Mutating a nanobody against a BrnT family toxin

The nanobody covers a patch of the BrnT family toxin where strands present aromatic and aliphatic side chains, bordered by a helix and acidic loops. All structures and effects described here come from computer prediction, and real binding may differ.

Target: MFEYDEAKSQANKEKHGIDFEEAQALWDNEYLVFKQVEINNEERFLLVGHIGELCYVAVFTMREDNIRIISVRRCRKNEKEIV

Starting nanobody: AVQLQASGGGFVQPGGSLRLSCAASGFSISFLGTGWFRQAPGKEREFVSAITGRRGTTYYADSVKGRFTISRDNSKNTVYLQMNSLRAEDTATYYCARLLASNERAVRDPEGIDVWGQGTQVTVSS

Modelled complex:
């Protein structure tokens, strides 16, 4: 189940053109995840994936039952080749 | 803490069947992938099967296609490997692992695995 801060989701939509509801589709397509620094026993991840032809990078944390989306942006040049 | 526990191994005659289970804790198998790898004595650990992503896309090594089926039960956070038509060359320790990639090439690489379960022994012998 996905969770996120609604105000941050709206701000992400204004800044990057995608909200956190739309970003959930990244987990339905091909992706590659990188484990980031673990803080307070909470794993933090970076996902590189696509929605349609558009490449995105999402930052998220994961608990046993939930994914919490933190931010989503478009891929940089070097990130597009990863997936 | 993230853990994977494989079970269901045993001794079986050629042509027999076994079902392996991999119970996950500390993460959801519904969002990240889970794979099965195996290692026979004196050999490198090799890819067997994977199930990835929210849609549950499956991949199989050529040597097991048509004989093995990977599946999952999200309510139990558990992945299964149904092994049919077992052969002596399937004898190995079977490991489950958390996958961070969903594409076919990356899921097959054991060096890309961040969490391994303990193995369960499968022995196929007359």
């Amino acid at each position: 189940m996905f969770e996120y801060d609604e105000a941050k989701s709206q701000a992400n939509k204004e800044k990057h053109g995608i909200d956190f509801e739309e970003a959930q589709a990244l987990w339905d397509n091909e992706y590659l995840v990188f484990k980031q620094v673990e803080i307070n026993n909470e794993e933090r991840f970076l996902l590189v994936g696509h929605i349609g032809e558009l490449c995105y990078v999402a930052v998220f944390t994961m608990r046993e039952d939930n994914i919490r989306i933190i931010s989503v942006r478009r891929c940089r040049k070097n990130e597009k080749e990863i997936v | 803490a993230v853990q994977l526990q494989a079970s269901g191994g045993g001794f079986v005659q050629p042509g027999g069947s076994l079902r392996l289970s991999c119970a996950a804790s500390g993460f959801s198998i519904s969002f990240l992938g889970t794979g099965w790898f195996r290692q026979a004595p004196g050999k490198e650990r090799e890819f067997v099967s994977a199930i990835t992503g929210r849609r549950g896309t499956t991949y199989y090594a050529d040597s097991v296609k048509g004989r093995f089926t990977i599946s999952r039960d999200n309510s139990k956070n558990t992945v299964y490997l149904q092994m049919n038509s077992l052969r002596a060359e399937d004898t190995a320790t079977y490991y489950c692992a958390r996958l961070l990639a969903s594409n076919e090439r990356a899921v097959r690489d054991p060096e890309g695995i961040d969490v391994w379960g303990q193995g369960t022994q499968v022995t196929v012998s007359s």

Numbering is sequential along each chain. The target's strands contribute M1, F2, Y31, V33, K35, E43, F45, M62 and I67, and its helix offers Q24, W27 and D28. Each variant is built on the best design so far, called the template, and compared with it.

1. Once F27S+G53I+R54K is adopted, the binder is predicted to hold the target far more loosely. In the template, F27 grazes target M62 and E64, the G53 backbone hydrogen-bonds to target Y31, and R54 forms a salt bridge with target D28. The variant cannot be placed reliably, so its contacts are unknown, and the template stays.

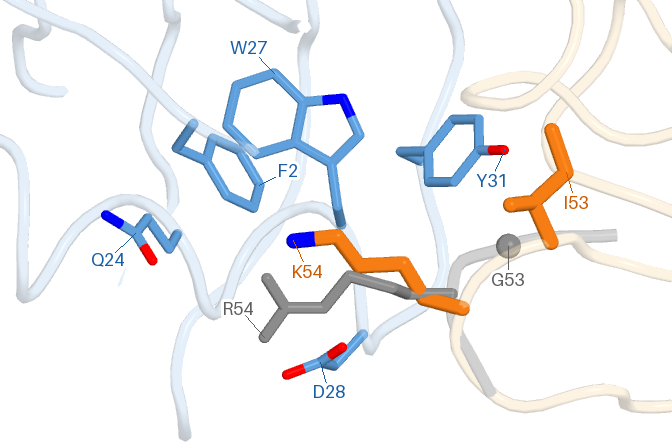
R54K and G53I are laid onto the template's pose near target F2, W27, D28 and Y31, with old side chains gray, new ones orange and target residues blue. Here and below, any dashes link polar atoms that lie close in one sampled model; the description keeps to bonds found in a majority of the models.

2. The T52S+A101G change is expected to hurt binding severely and is dropped. Binder T52 has no stable contact and A101 only brushes target Y31 and L32, so the contacts do not explain why the variant lacks a dependable pose. Glycine may make CDR3 too flexible.

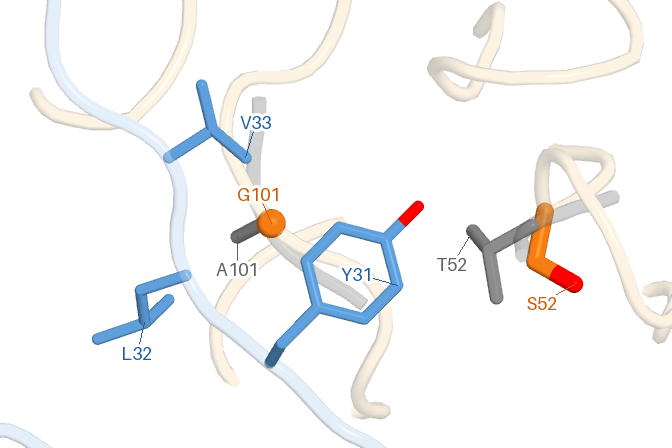
A101G and T52S are shown with target Y31, L32 and V33.

3. There is reason to expect that G53T+R55Y leaves binding about the same. Binder T53 packs against target Y31 in place of glycine's backbone hydrogen bond, while Y55 keeps arginine's packing on target D28 but loses its hydrogen bond. Gains and losses may cancel, and the template is kept.

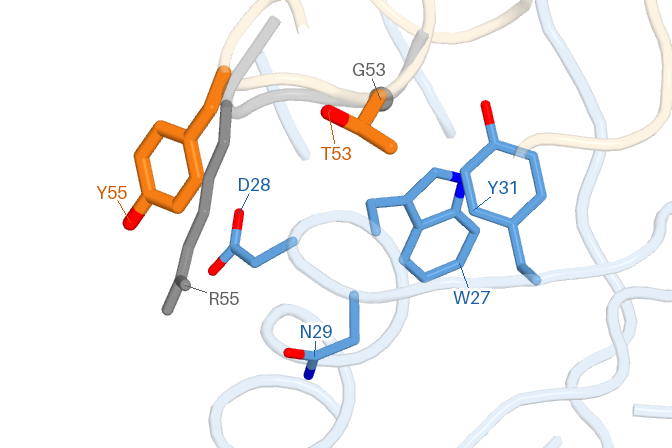
G53T and R55Y appear beside target W27, D28, N29 and Y31.

4. Should F31S+N103R be adopted, the target is expected to be held more weakly. Binder F31 nestles among target M1, F2, W27 and I67, whereas serine reaches only M62 and I67, and binder R54 loses its backbone bond to target W27. The new R103 forms a salt bridge with target E30, apparently too little compensation, so neither mutation is kept.

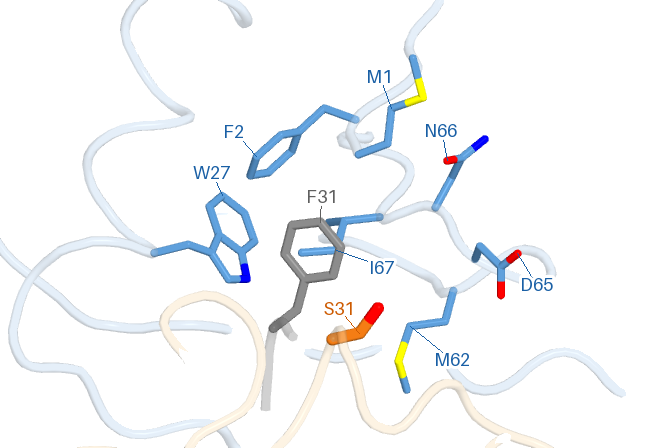
F31S is shown among target M1, F2, W27, M62 and I67.

5. The predicted effect of G53S+R105A is that binding gets stronger. Binder S53 rests against target Y31, where glycine offered a backbone hydrogen bond, and position 105 makes no lasting contact before or after. A small side chain fitting against the ring is a plausible cause, though it is not tested alone. This variant becomes the template.

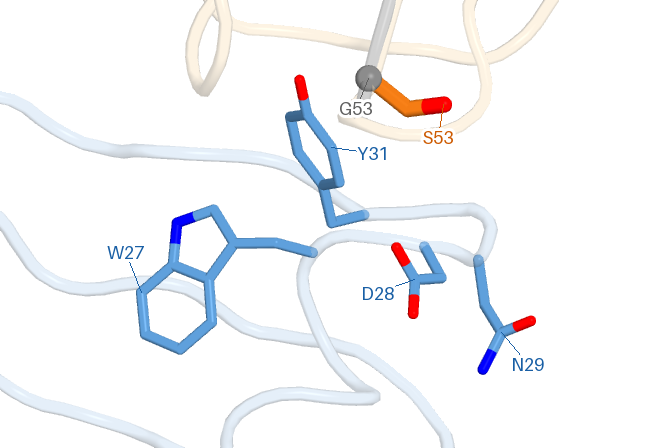
G53S appears with target W27, D28, N29 and Y31.

6. Once R54T+R55N is made, the modelled interaction is undermined. Binder R54 lies against target F2, W27 and D28, bonds to the Q24 and W27 backbones and pairs with the D28 charge, while R55 also leans on D28. The shorter, neutral replacements only skim this surface, suggesting that reach and charge matter. The template stands.

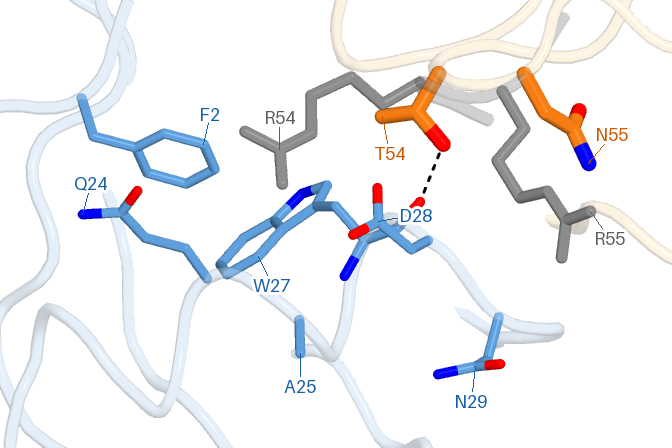
R54T and R55N are shown with target F2, Q24, W27 and D28.

7. With F31Y+L32Y+R98D adopted, the binder is predicted to bind far more loosely. In the template, F31 sits in its hydrophobic cluster, L32 contacts target V33, F45 and M62, and R98 pairs with target E43. Tyrosines could crowd these sites and aspartate could repel E43, but no trustworthy pose emerges. The variant is discarded.

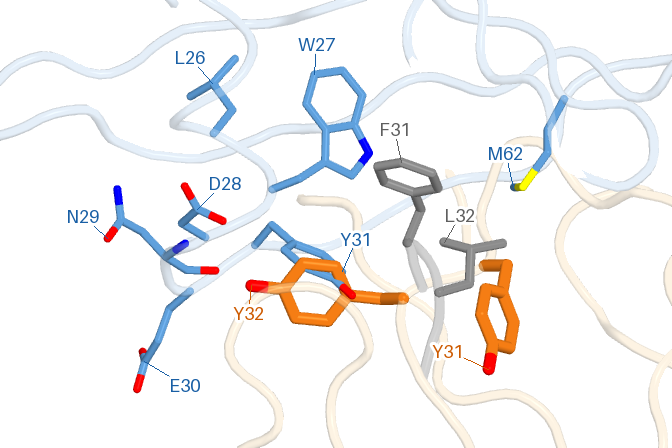
F31Y and L32Y are laid onto the template's pose near target W27, Y31 and M62.

8. The S53G+A101V change is computed to hurt binding. Binder V101 packs against target L32, which alanine only brushed, but G53 trades packing on target Y31 for a backbone hydrogen bond, and R54 stops packing against target D28. Serine may help position its neighbour in CDR2. Both mutations are dropped.

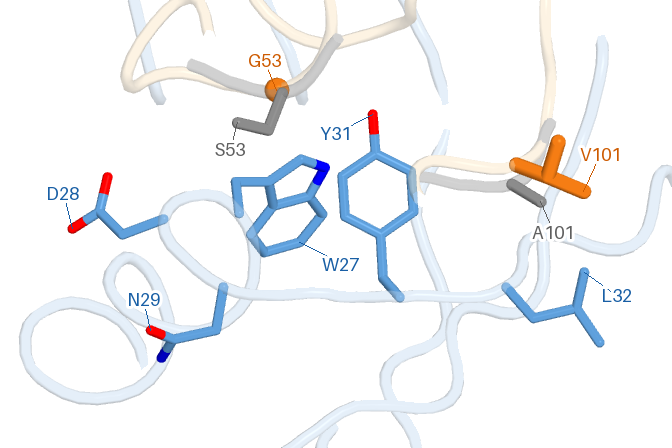
S53G and A101V appear with target D28, Y31 and L32.

9. There is reason to expect that L32R+R98I+S102M makes binding much weaker. The binder gains a charge at hydrophobic position 32, loses the arginine paired with target E43, and enlarges a serine that hydrogen-bonds to the target Y31 backbone. Without a reliable pose, any of these could be responsible. The template is unchanged.

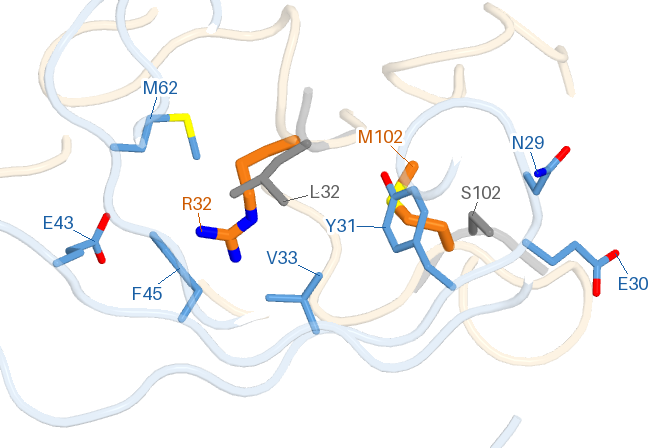
L32R and S102M are laid onto the template's pose near target Y31, V33, F45 and M62.

10. Should T52V+N103S+E111S be adopted, the target is predicted to be held more tightly. Binder V52 now grazes target Y31, S103 brushes target E30 as asparagine did, and position 111 still has no steady contact. Binder R54 gains packing against target Q24, so the benefit may be indirect. All three mutations enter the template.

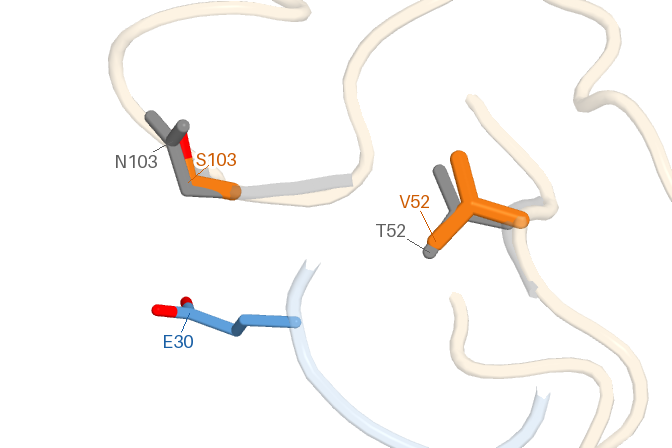
N103S and T52V are shown with target E30.

11. The expected effect of G33L+S53G+R98N is that binding gets far weaker. In the template, G33 lightly touches target Y31, S53 both packs against it and bonds to it through the backbone, and R98 engages target E43 and F45. Leucine may crowd Y31 while the other mutations remove support, but the variant's placement is uncertain. It is set aside.

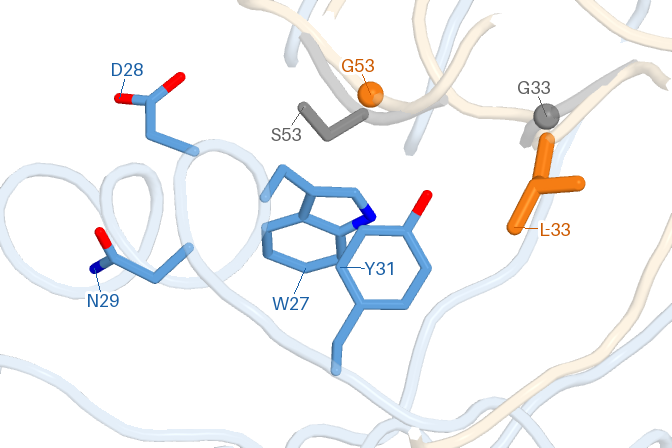
S53G and G33L are laid onto the template's pose near target W27, D28, N29 and Y31.

12. Once L32I+R54N+R98Y is made, the predicted interaction is badly undermined. The binder gives up the arginines that pair with target D28 and E43, and reshapes the side chain facing target V33, F45 and M62. Lost charge pairing is a reasonable suspect, although there is no credible pose to inspect. The template stays.

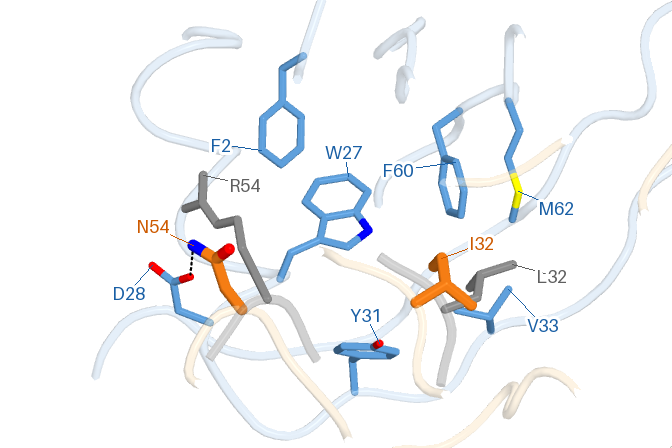
R54N and L32I appear with target F2, W27, D28, V33 and M62.

13. Once S28Y+L100S+A101F is adopted, the binder is expected to bind much more loosely. In the template, S28 rests on target D65, L100 packs and pairs backbones with target V33, and A101 skims target Y31 and L32. The new rings may not fit, and serine offers less nonpolar surface, but the pose is unresolved. Nothing carries forward.

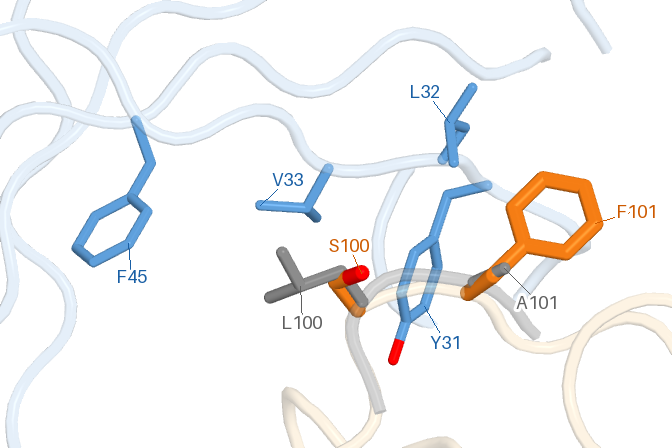
L100S and A101F are shown with target Y31, L32, V33 and F45.

14. The L99I+E104A+G112T change is predicted to help binding. Binder positions 99 and 104 make no stable contact in either form, and T112 newly grazes target L32. Elsewhere, binder S102 gains a hydrogen bond to the target N29 backbone and S103 settles against target E30, suggesting a better-seated CDR3. This variant becomes the template.

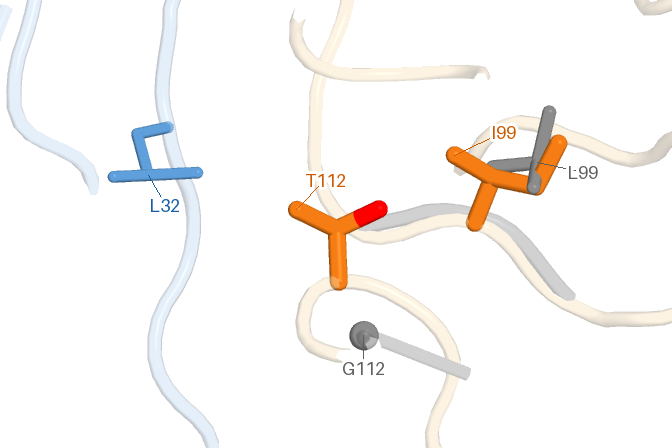
G112T and L99I appear with target L32.

15. There is reason to expect that R98K+L100Y makes binding far weaker. Binder K98 keeps the charge but loses arginine's salt bridge with target E43. Y100 retains the target V33 contacts and reaches F45, and binder D114 pairs with target K35. However, binder L32 leaves target V33 and F45 for Y31, and F31 loses target W27. Tyrosine may displace established packing, and the template is retained.

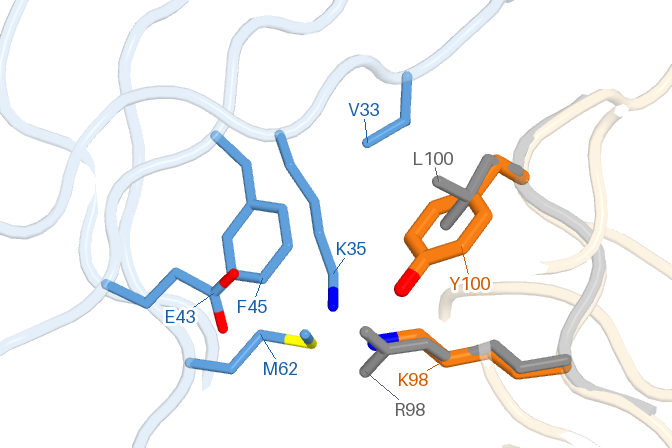
L100Y and R98K are shown with target V33, K35, E43, F45 and M62.

16. Should I29V+S53G+D109N be adopted, the modelled hold on the target is weaker. Binder positions 29 and 109 lack steady contacts throughout, while G53 gives up packing on target Y31. Hydrogen bonds to target Q24 and N29 and packing on E30 also disappear, apparently outweighing new CDR1 contacts with target M62 and E64. The variant is dropped.

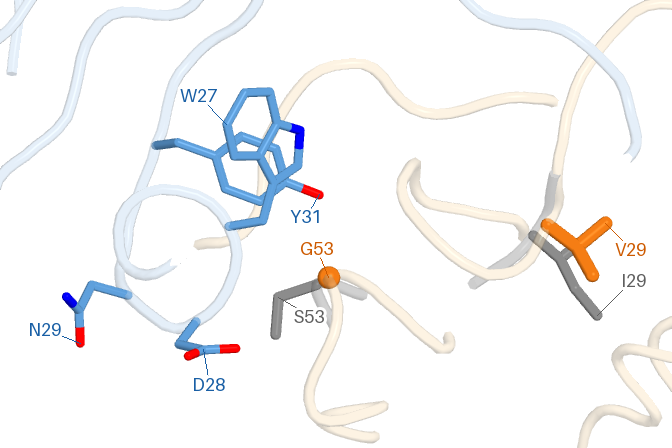
S53G and I29V appear with target W27, D28, N29 and Y31.

17. The computed effect of F31W+G33Y+R55N is that binding gets much weaker. Binder W31 keeps phenylalanine's contacts and adds target M62 and D65, while Y33, like glycine, only grazes target Y31. Yet N55 lets go of target D28, S53 loses target Y31, and R54 loses its bond to target Q24. Extra CDR1 bulk may dislodge CDR2, and the template stands.

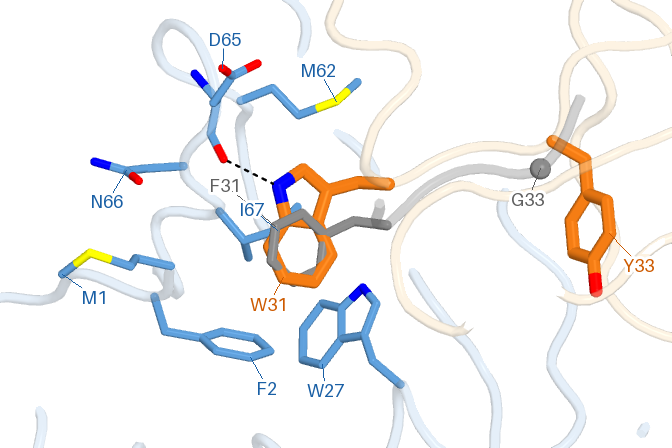
F31W and G33Y are shown with target M1, F2, W27, M62, D65 and I67.

The best design is variant 14, which carries T52V+G53S+L99I+N103S+E104A+R105A+E111S+G112T. It is predicted to bind far better than the start, with a confidently modelled interface.

Final nanobody: AVQLQASGGGFVQPGGSLRLSCAASGFSISFLGTGWFRQAPGKEREFVSAIVSRRGTTYYADSVKGRFTISRDNSKNTVYLQMNSLRAEDTATYYCARILASSAAAVRDPSTIDVWGQGTQVTVSS

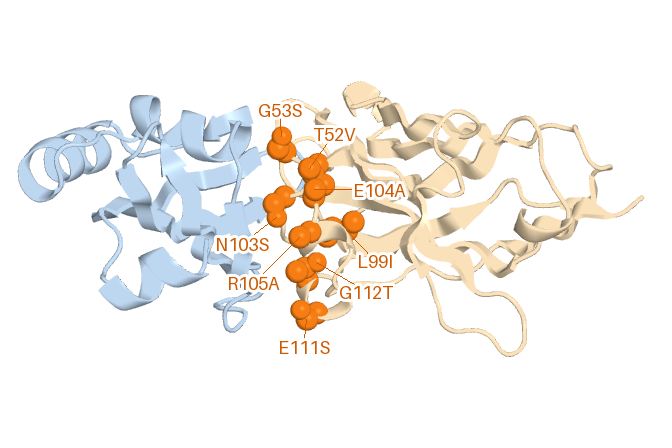
The final complex shows the target in pale blue and the binder in pale orange, with side chains that differ from the start as orange spheres.

The predictions favor a binder with hydrophobic anchors flanked by arginines. Binder F31 supplies a ring for target M1, F2, W27 and I67, while L32 and L100 cover the strand surface around target V33. Long, positive R54 and R98 pair with target D28 and E43, respectively, and L100 and S102 pair backbones with target V33 and Y31.

Around these anchors, the predictions favor small side chains, with serine at 53 against target Y31 and at 102 and 103 beside target N29 and E30. They argue against replacing R54 or R98, shrinking F31, returning 53 to glycine, or adding bulk at binder positions 31 to 33, 100 or 101. Because every variant combines mutations, each preference is an inference, but all the predicted gains leave the anchors intact and adjust their surroundings.